The surface this nanobody covers on its target, a bacterial radical SAM protein, is a patchwork of helices and loops, where aromatic rings and prolines lie among polar side chains and exposed backbone. Every structure and outcome described here is a computational prediction, with no binding measured.

The target sequence is MVEAGKKVKEAGISLSLTIILGLGGVERSKEHVFETARILTEIDPDYAGALTLTLVPGTPLYEQWQRNEFHPLTPFQFLEELRLIIENSDFTDCFFSSMHASNYLSLRGNLPRDKDRMLAELKEVLAARNPALLRPEFLRGL

The starting nanobody is QVQLQESGGGLVQPGGSLRLSCAASGTTLSLSNTGWYRQAPGKERELVASILYEGPTKYAESVEGRFTISRDNVKNTLYLQMNSLKPEDTAMYYCRDEEYDSWGQGTQVTVSS

Here is the predicted structure of the unmutated complex.
Amino acid sequence: MVEAGKKVKEAGISLSLTIILGLGGVERSKEHVFETARILTEIDPDYAGALTLTLVPGTPLYEQWQRNEFHPLTPFQFLEELRLIIENSDFTDCFFSSMHASNYLSLRGNLPRDKDRMLAELKEVLAARNPALLRPEFLRGL
Amino acid sequence: QVQLQESGGGLVQPGGSLRLSCAASGTTLSLSNTGWYRQAPGKERELVASILYEGPTKYAESVEGRFTISRDNVKNTLYLQMNSLKPEDTAMYYCRDEEYDSWGQGTQVTVSS
């Protein structure tokens, strides 16, 4: 992945990456963050999007959850992962967005230019821990 | 500050039913992964049922088909409907909010013939 992404960038082709928040679950959240940030920094894509993990019946990860072998993140834990990934990734010119339909906060900007603004928004939401700052419940489970 | 208050426990005969409630404040249960745990004397605390904020539920094998977890988002209250109770269901039952890693004080369920 990293090597192929570098070759695409070297050829002058625009590169877009998608990352998935919460793949490591509660126990491996820090590991997931560091690996994701490393990959984003090394590839330095032109566009990056974040999606929130959703457990789908019939998939291996759903079965792991059923067996108590995977512990999924909560909304504020997903936002903490997102904050850490943005904080620990270095970009030269990347449009970053978090656009998943179940996402709890709409967040986008150009990195590195908007990094401080994006982190300040995330830190404010995380410090308040106020569910009213998140997407309304009816958009997620009507 | 998160507070979880369990109620609805008591003494019941085998085959009976109880409905446990967990009233929450300082947290919004519909935005958290929540569950019921139990601890019998001399045993470790074990998961009984959980409900993800998205809605999916899971149950311990020993209670599947007999217990039902549910959540009332208006009342901000988690429930456990317990049917066909057995002596081995005797335990202290605890409500948990995973977002804040918070526990209630527990409510005792005793199933005795």
């Amino acid at each position: 992945m990293v090597e192929a992404g570098k070759k695409v960038k070297e050829a002058g082709i625009s590169l877009s990456l998608t990352i998935i928040l919460g793949l490591g679950g509660v126990e491996r959240s820090k590991e997931h963050v560091f690996e994701t940030a490393r990959i984003l920094t090394e590839i330095d894509p032109d566009y990056a999007g974040a999606l929130t993990l959703t457990l789908v019946p019939g998939t291996p990860l759903y079965e792991q959850w059923q067996r108590n072998e995977f512990h999924p993140l909560t909304p504020f834990q997903f936002l903490e992962e997102l904050r850490l990934i943005i904080e620990n990734s270095d970009f030269t010119d990347c449009f970053f967005s978090s656009m998943h339909a179940s996402n709890y906060l709409s967040l986008r900007g150009n990195l590195p230019r908007d990094k401080d603004r994006m982190l300040a928004e995330l830190k404010e939401v995380l410090a308040a821990r106020n569910p009213a700052l998140l997407r309304p419940e009816f958009l997620r489970g009507l | 500050q998160v507070q979880l208050q369990e109620s609805g426990g008591g003494l019941v005969q085998p085959g009976g039913s109880l409905r446990l409630s967990c009233a929450a404040s300082g947290t919004t249960l519909s935005l958290s992964n929540t569950g019921w745990y139990r601890q019998a004397p001399g045993k470790e605390r074990e998961l009984v049922a959980s409900i993800l904020y998205e809605g999916p539920t899971k149950y311990a094998e020993s209670v599947e088909g007999r217990f039902t977890i549910s959540r009332d988002n208006v009342k901000n209250t988690l429930y456990l409907q317990m049917n066909s109770l057995k002596p081995e269901d005797t335990a202290m039952y605890y409500c948990r909010d995973e977002e804040y890693d918070s526990w209630g004080q527990g409510t005792q369920v005793t199933v005795s013939s």

Binder L52, in CDR2, rests against target W65 and P72, and binder P56 also leans on that tryptophan. What do L52Y and P56A do together? The design scores below the starting nanobody, which remains the incumbent, the best design so far. No reliable pose emerges. Tyrosine may be too bulky, or alanine too small, but the pair cannot tell us which.

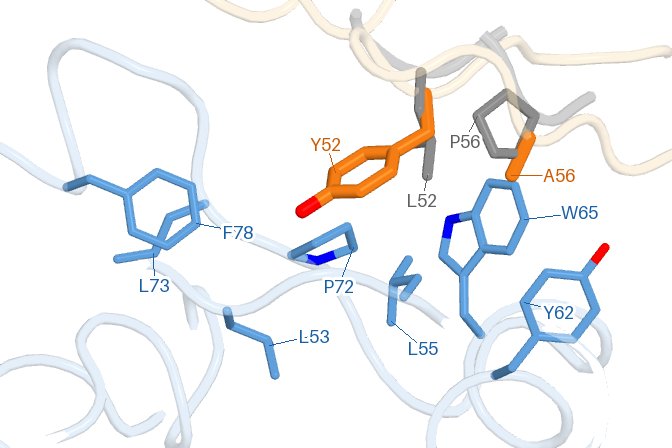
L52Y and P56A near target W65 and P72, with old side chains gray, new ones orange and target residues blue. Only one of the repeated predictions is pictured each time, with dashes for its possible hydrogen bonds; only those that persist from model to model count as bonds in the text.

In CDR3, binder E99 hydrogen-bonds to target T74, touches F76 and forms a salt bridge with R129. How does E99V fare? It scores about level with the incumbent and is not kept. Valine touches only target T74, while binder L31 gains target P75. The salt bridge seems dispensable, perhaps because exposed charges are nearly as well satisfied by water.

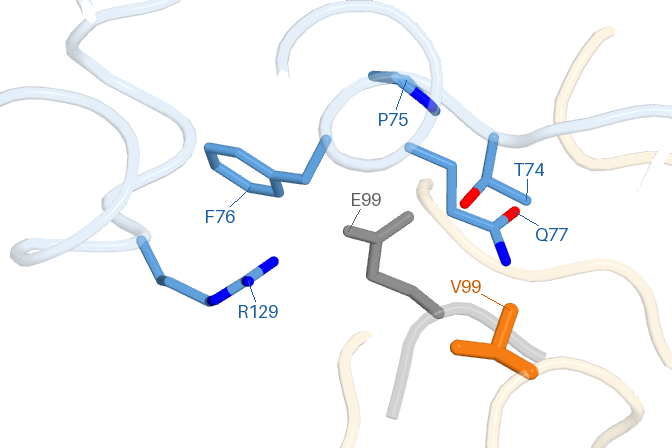
E99V beside target T74, F76 and R129.

What about T27F, L31F and P56L? In CDR1, binder T27 has no steady contact and L31 touches target P131, while binder P56 sits on target W65. The modelled interface improves, and all three substitutions enter the incumbent. Binder F31 spreads across target P75, Y104, P131 and L134, and binder L56 reaches target L55, Y62 and W65; binder F27 finds no steady partner. Binder N33 gains a hydrogen bond to the target backbone, and binder Y53 loses one to target Y104. Wider hydrophobic burial is a plausible cause, though no single substitution can claim it.

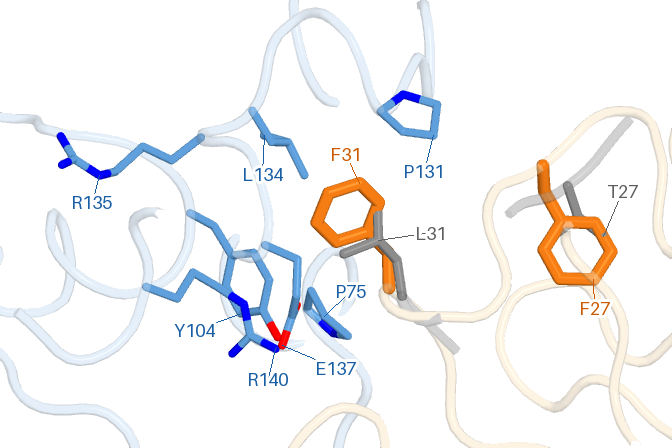
L31F and T27F, with target P75, Y104, P131 and L134.

What happens with L52F alone, at the leucine lying against target W65 and P72? The modelled interface deteriorates sharply, leaving no dependable pose. An aromatic ring probably cannot fit where leucine does, which would also suit the earlier tyrosine result.

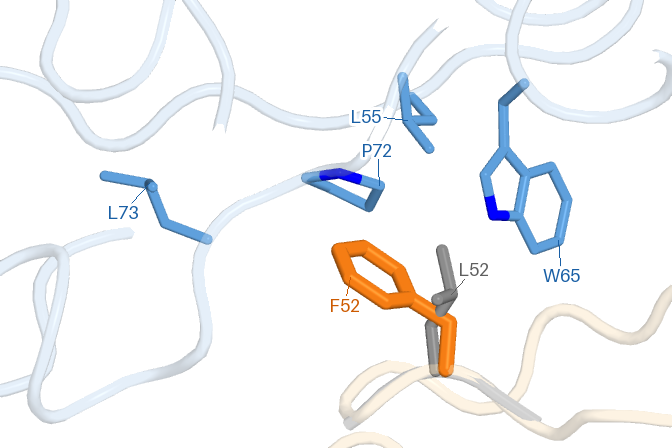
L52F beside target W65 and P72.

Does L52F behave differently alongside S30G and T57S? Binder S30 has no lasting contact, and T57 only grazes target W65 and Q66. This design also scores far below the incumbent and cannot be placed with confidence. The phenylalanine could account for that, so we learn little about its companions.

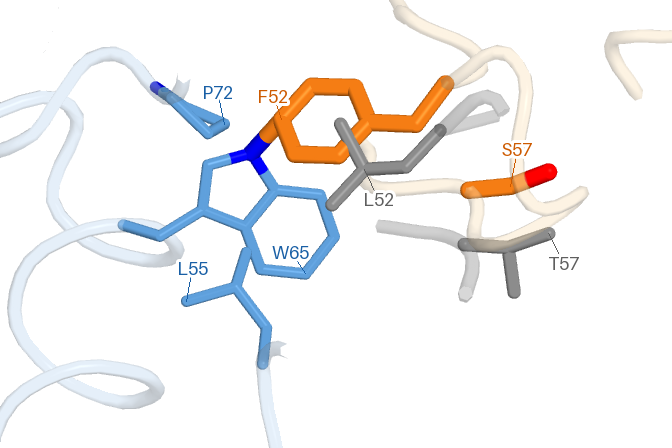
L52F and T57S, with target L55, W65 and P72.

Binder Y53 lies against target P75, F78 and Y104, and binder E99 still meets target T74, F76 and R129. Where do Y53R and E99D lead? The modelled interface deteriorates. Arginine keeps the packing and forms a salt bridge with target E137, but approaches the like charge of target R140. Aspartate gives up its predecessor's salt bridge and gains backbone hydrogen bonds, while binder N33 loses its hold on target P72, L73 and T74. Repulsion and that lost hold may outweigh the new bonds.

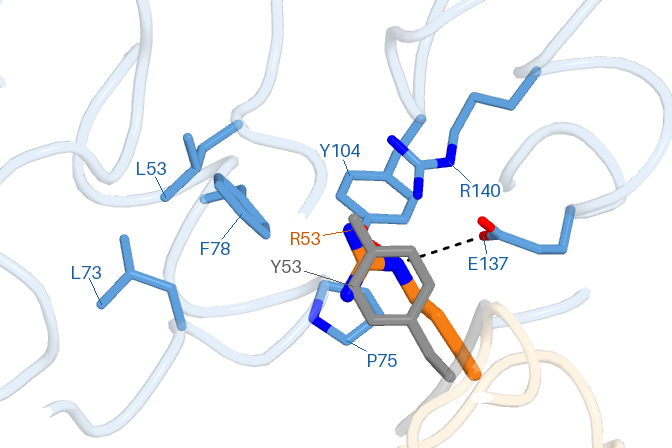
Y53R among target P75, Y104, E137 and R140.

Binder F31 covers the patch around target P131, and binder N33 hydrogen-bonds to the backbone of target P72 and L73. What follows from F31L with N33D? The design scores far below the incumbent, with no trustworthy pose. Aspartate is a reasonable suspect, since unlike asparagine its side chain cannot donate a hydrogen bond to a backbone carbonyl.

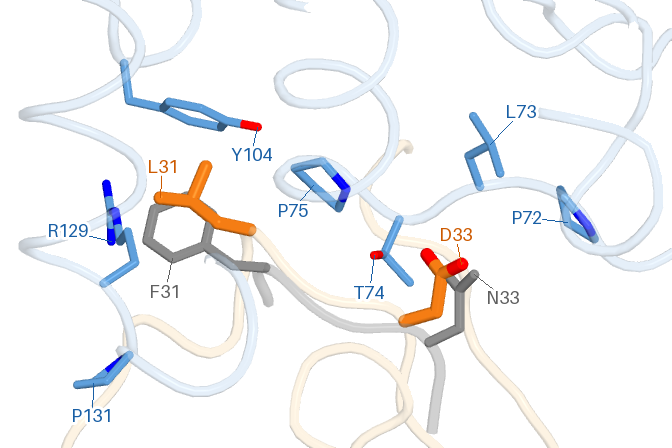
F31L and N33D near target P72, L73 and P131.

How about E99W, putting a large ring where glutamate meets target T74, F76 and R129? It scores below the incumbent. Tryptophan touches all three and target Q77 as well, but binder N33 loses its bond to target L73. The contacts alone do not clearly explain the drop.

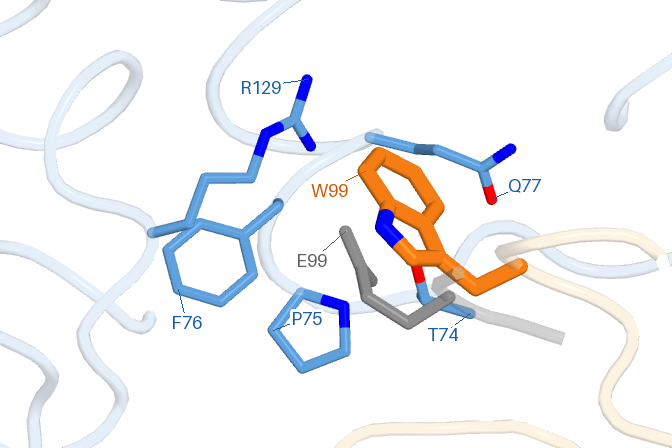
E99W beside target T74, F76, Q77 and R129.

Binder N33 bonds to the target backbone at P72 and L73, and binder L52 nestles against target W65 and P72. What do N33S and L52R bring? The modelled interface deteriorates greatly, and no pose is convincing. Serine may be too short to reach the backbone, and arginine may force a charge into a hydrophobic spot.

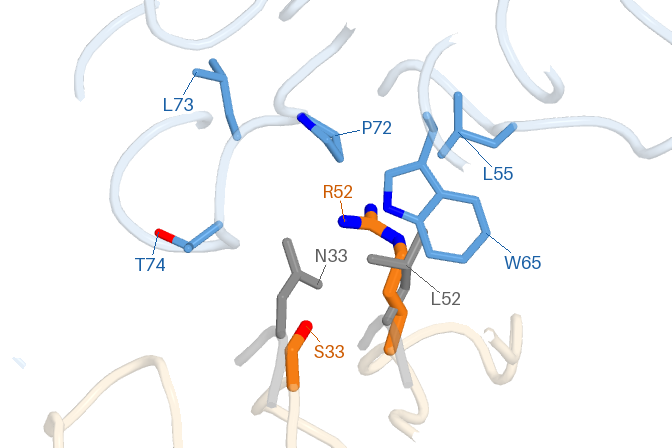
L52R and N33S near target W65, P72 and L73.

And F31L by itself, replacing the ring that spans target P75, Y104, P131 and L134? It scores above the incumbent and takes its place. Leucine keeps all those partners except target Y104, and binder Y53 gains target T74, although binder N33 loses its bond to target L73. A smaller side chain may seat more comfortably. This points to N33D as the trouble in the earlier pair, and suggests that the first gain came from P56L or T27F.

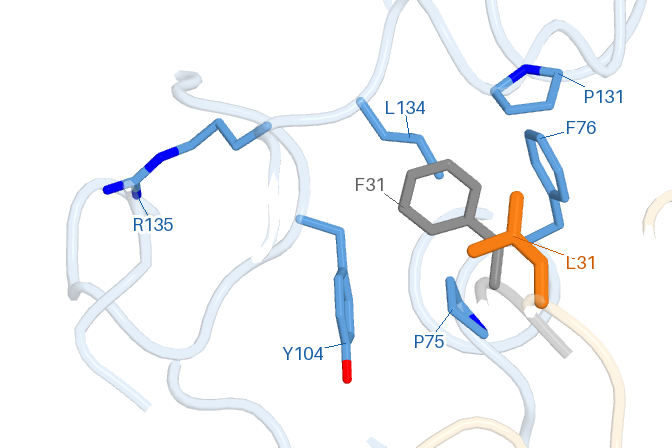
F31L among target P75, Y104, P131 and L134.

Binder L31 now touches target P75, P131 and L134, while binder E99 bonds to target T74 and R129. What is the effect of L31M with E99S? The modelled interface improves, and both are carried forward. Methionine lies on target P75, F76 and P131, and serine makes a backbone hydrogen bond with target Q77. The binder's framework residues Y37 and L47 now meet target N68, and binder E98 meets target H71, though contacts with target F78 and Y62 are lost. The nanobody may be settling into a broader fit, through either substitution or both.

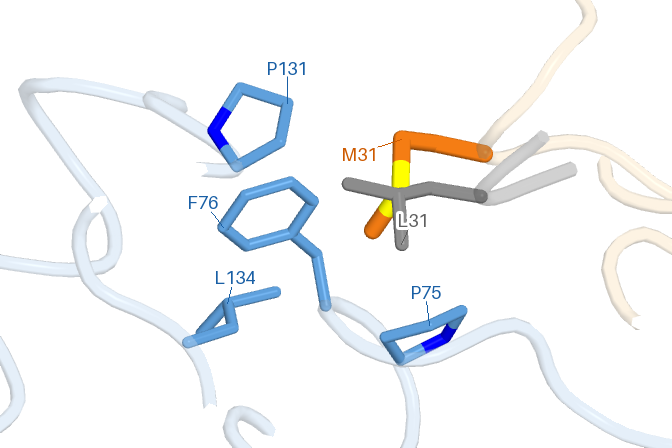
L31M beside target P75, F76 and P131.

What comes of S32R, S99H and Y100M? Binder S32 brushes target T74, and binder S99 and Y100 both engage target Q77. The result falls far below the incumbent. Arginine still hardly reaches the target, histidine turns to target V26, and methionine has no steady partner. The framework also leaves target N68, so losing the contacts there and at target Q77 may be the cost.

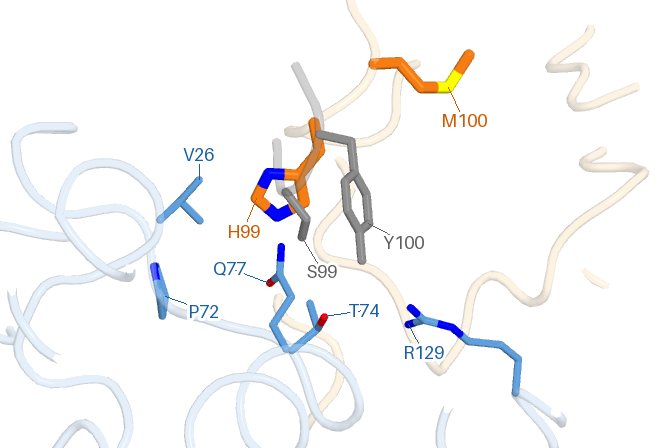
S99H and Y100M, with target V26, T74 and Q77.

In the incumbent, binder Y53 touches target T74 and P75 and again hydrogen-bonds to target Y104, while binder S32 skims target T74. How do S32G and Y53W compare? The modelled interface deteriorates. Glycine remains marginal, and tryptophan contacts target P75, Y104 and E137 without the hydrogen bond. Binder Y100 also slips off target Q77. The missing hydroxyl may matter, or glycine may loosen CDR1.

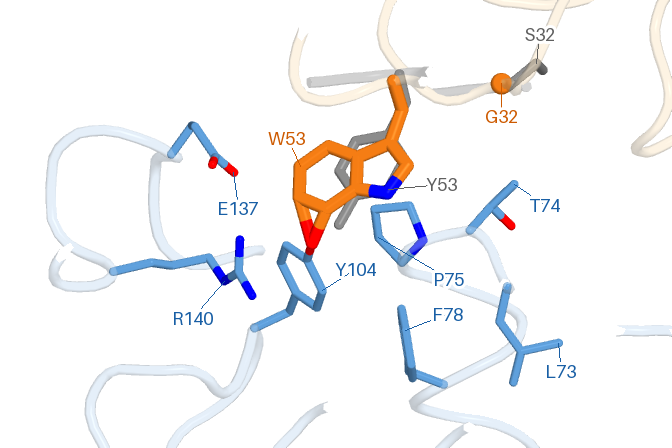
Y53W and S32G near target T74, P75, Y104 and E137.

Binder K58 lies along target W65 and Q66, hydrogen-bonding to the tryptophan's backbone and to target N68; binder N33 holds the backbone of target P72. What if the design carries N33A and K58R? It scores far below the incumbent, and its placement becomes uncertain. Alanine cannot make asparagine's bond, and arginine keeps lysine's charge but changes its geometry. Either could be responsible.

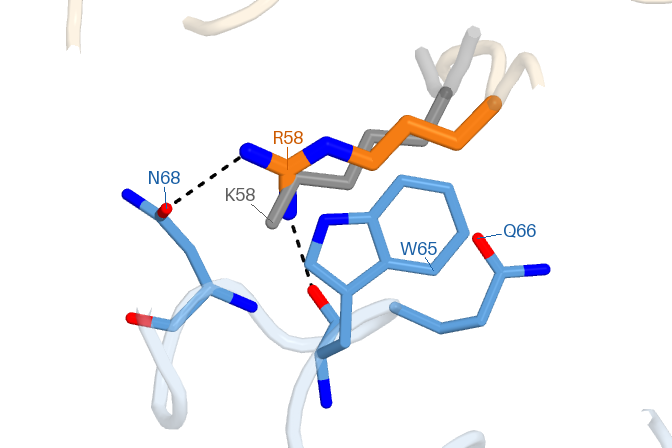
K58R beside target W65, Q66 and N68.

Binder R96 makes glancing contact with target H71, and binder S99 has its backbone bond with target Q77. What do R96T and S99L yield? The modelled interface deteriorates steeply. Threonine has no steady contact, leucine only grazes target Q77, and binder Y100 loses that residue. The framework again parts from target N68, suggesting that CDR3 influences how the whole nanobody sits.

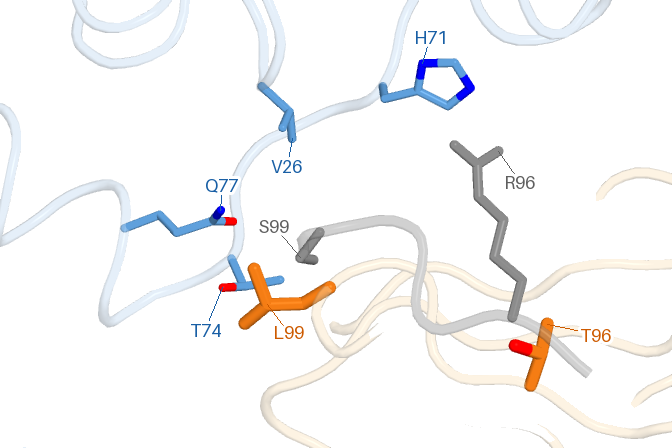
S99L and R96T, with target H71, T74 and Q77.

How do S32P and Y53H fare, replacing the serine near target T74 and the tyrosine on target T74, P75 and Y104? The design scores far below the incumbent. Proline only brushes target T74 and P75, histidine trades the tyrosine's contacts for a hydrogen bond to target E137, and binder M31 loses target F76. The smaller ring may cover too little, or proline may distort CDR1.

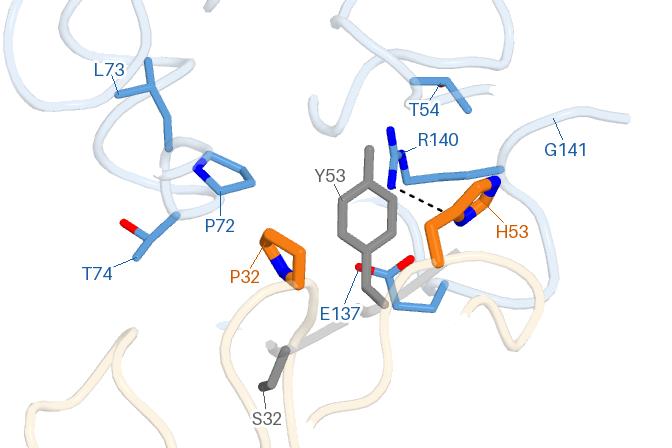
Y53H and S32P near target T74 and E137, with the old binder laid onto the new pose.

The best design overall carries T27F, L31M, P56L and E99S. It scores far above the start, and its predicted interface is moderately confident.

Its sequence is QVQLQESGGGLVQPGGSLRLSCAASGFTLSMSNTGWYRQAPGKERELVASILYEGLTKYAESVEGRFTISRDNVKNTLYLQMNSLKPEDTAMYYCRDESYDSWGQGTQVTVSS

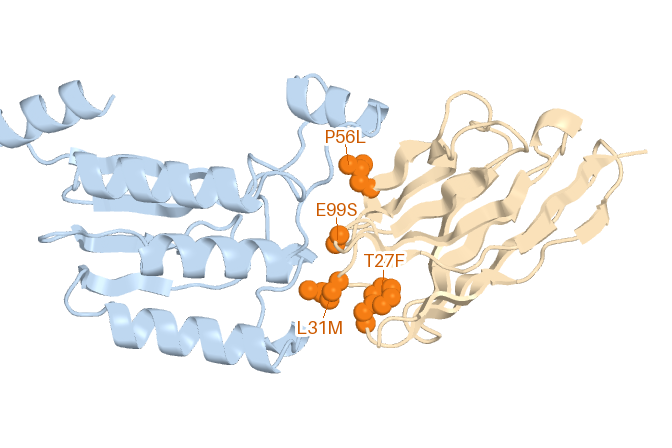
The whole final complex, with the target pale blue, the binder pale orange and side chains that differ from the start as orange spheres.

Against this target, the predictions favor aliphatic side chains on the hydrophobic patches: leucine at binder position 52 against target W65 and P72, probably leucine at position 56 on the same tryptophan, and leucine or methionine over phenylalanine at position 31, by target P75 and P131. They also favor keeping binder N33, Y53 and K58 for their hydrogen bonds to the target's backbone, Y104 and N68, although each of these is only ever replaced alongside another substitution. At binder position 99, a small residue such as serine appears suitable and a salt bridge unnecessary.

The clearest thing to avoid is an aromatic ring at binder position 52. The predictions also disfavor tryptophan at binder position 99, and designs in which CDR3 loosens its contact with target Q77 while the framework pulls away from target N68.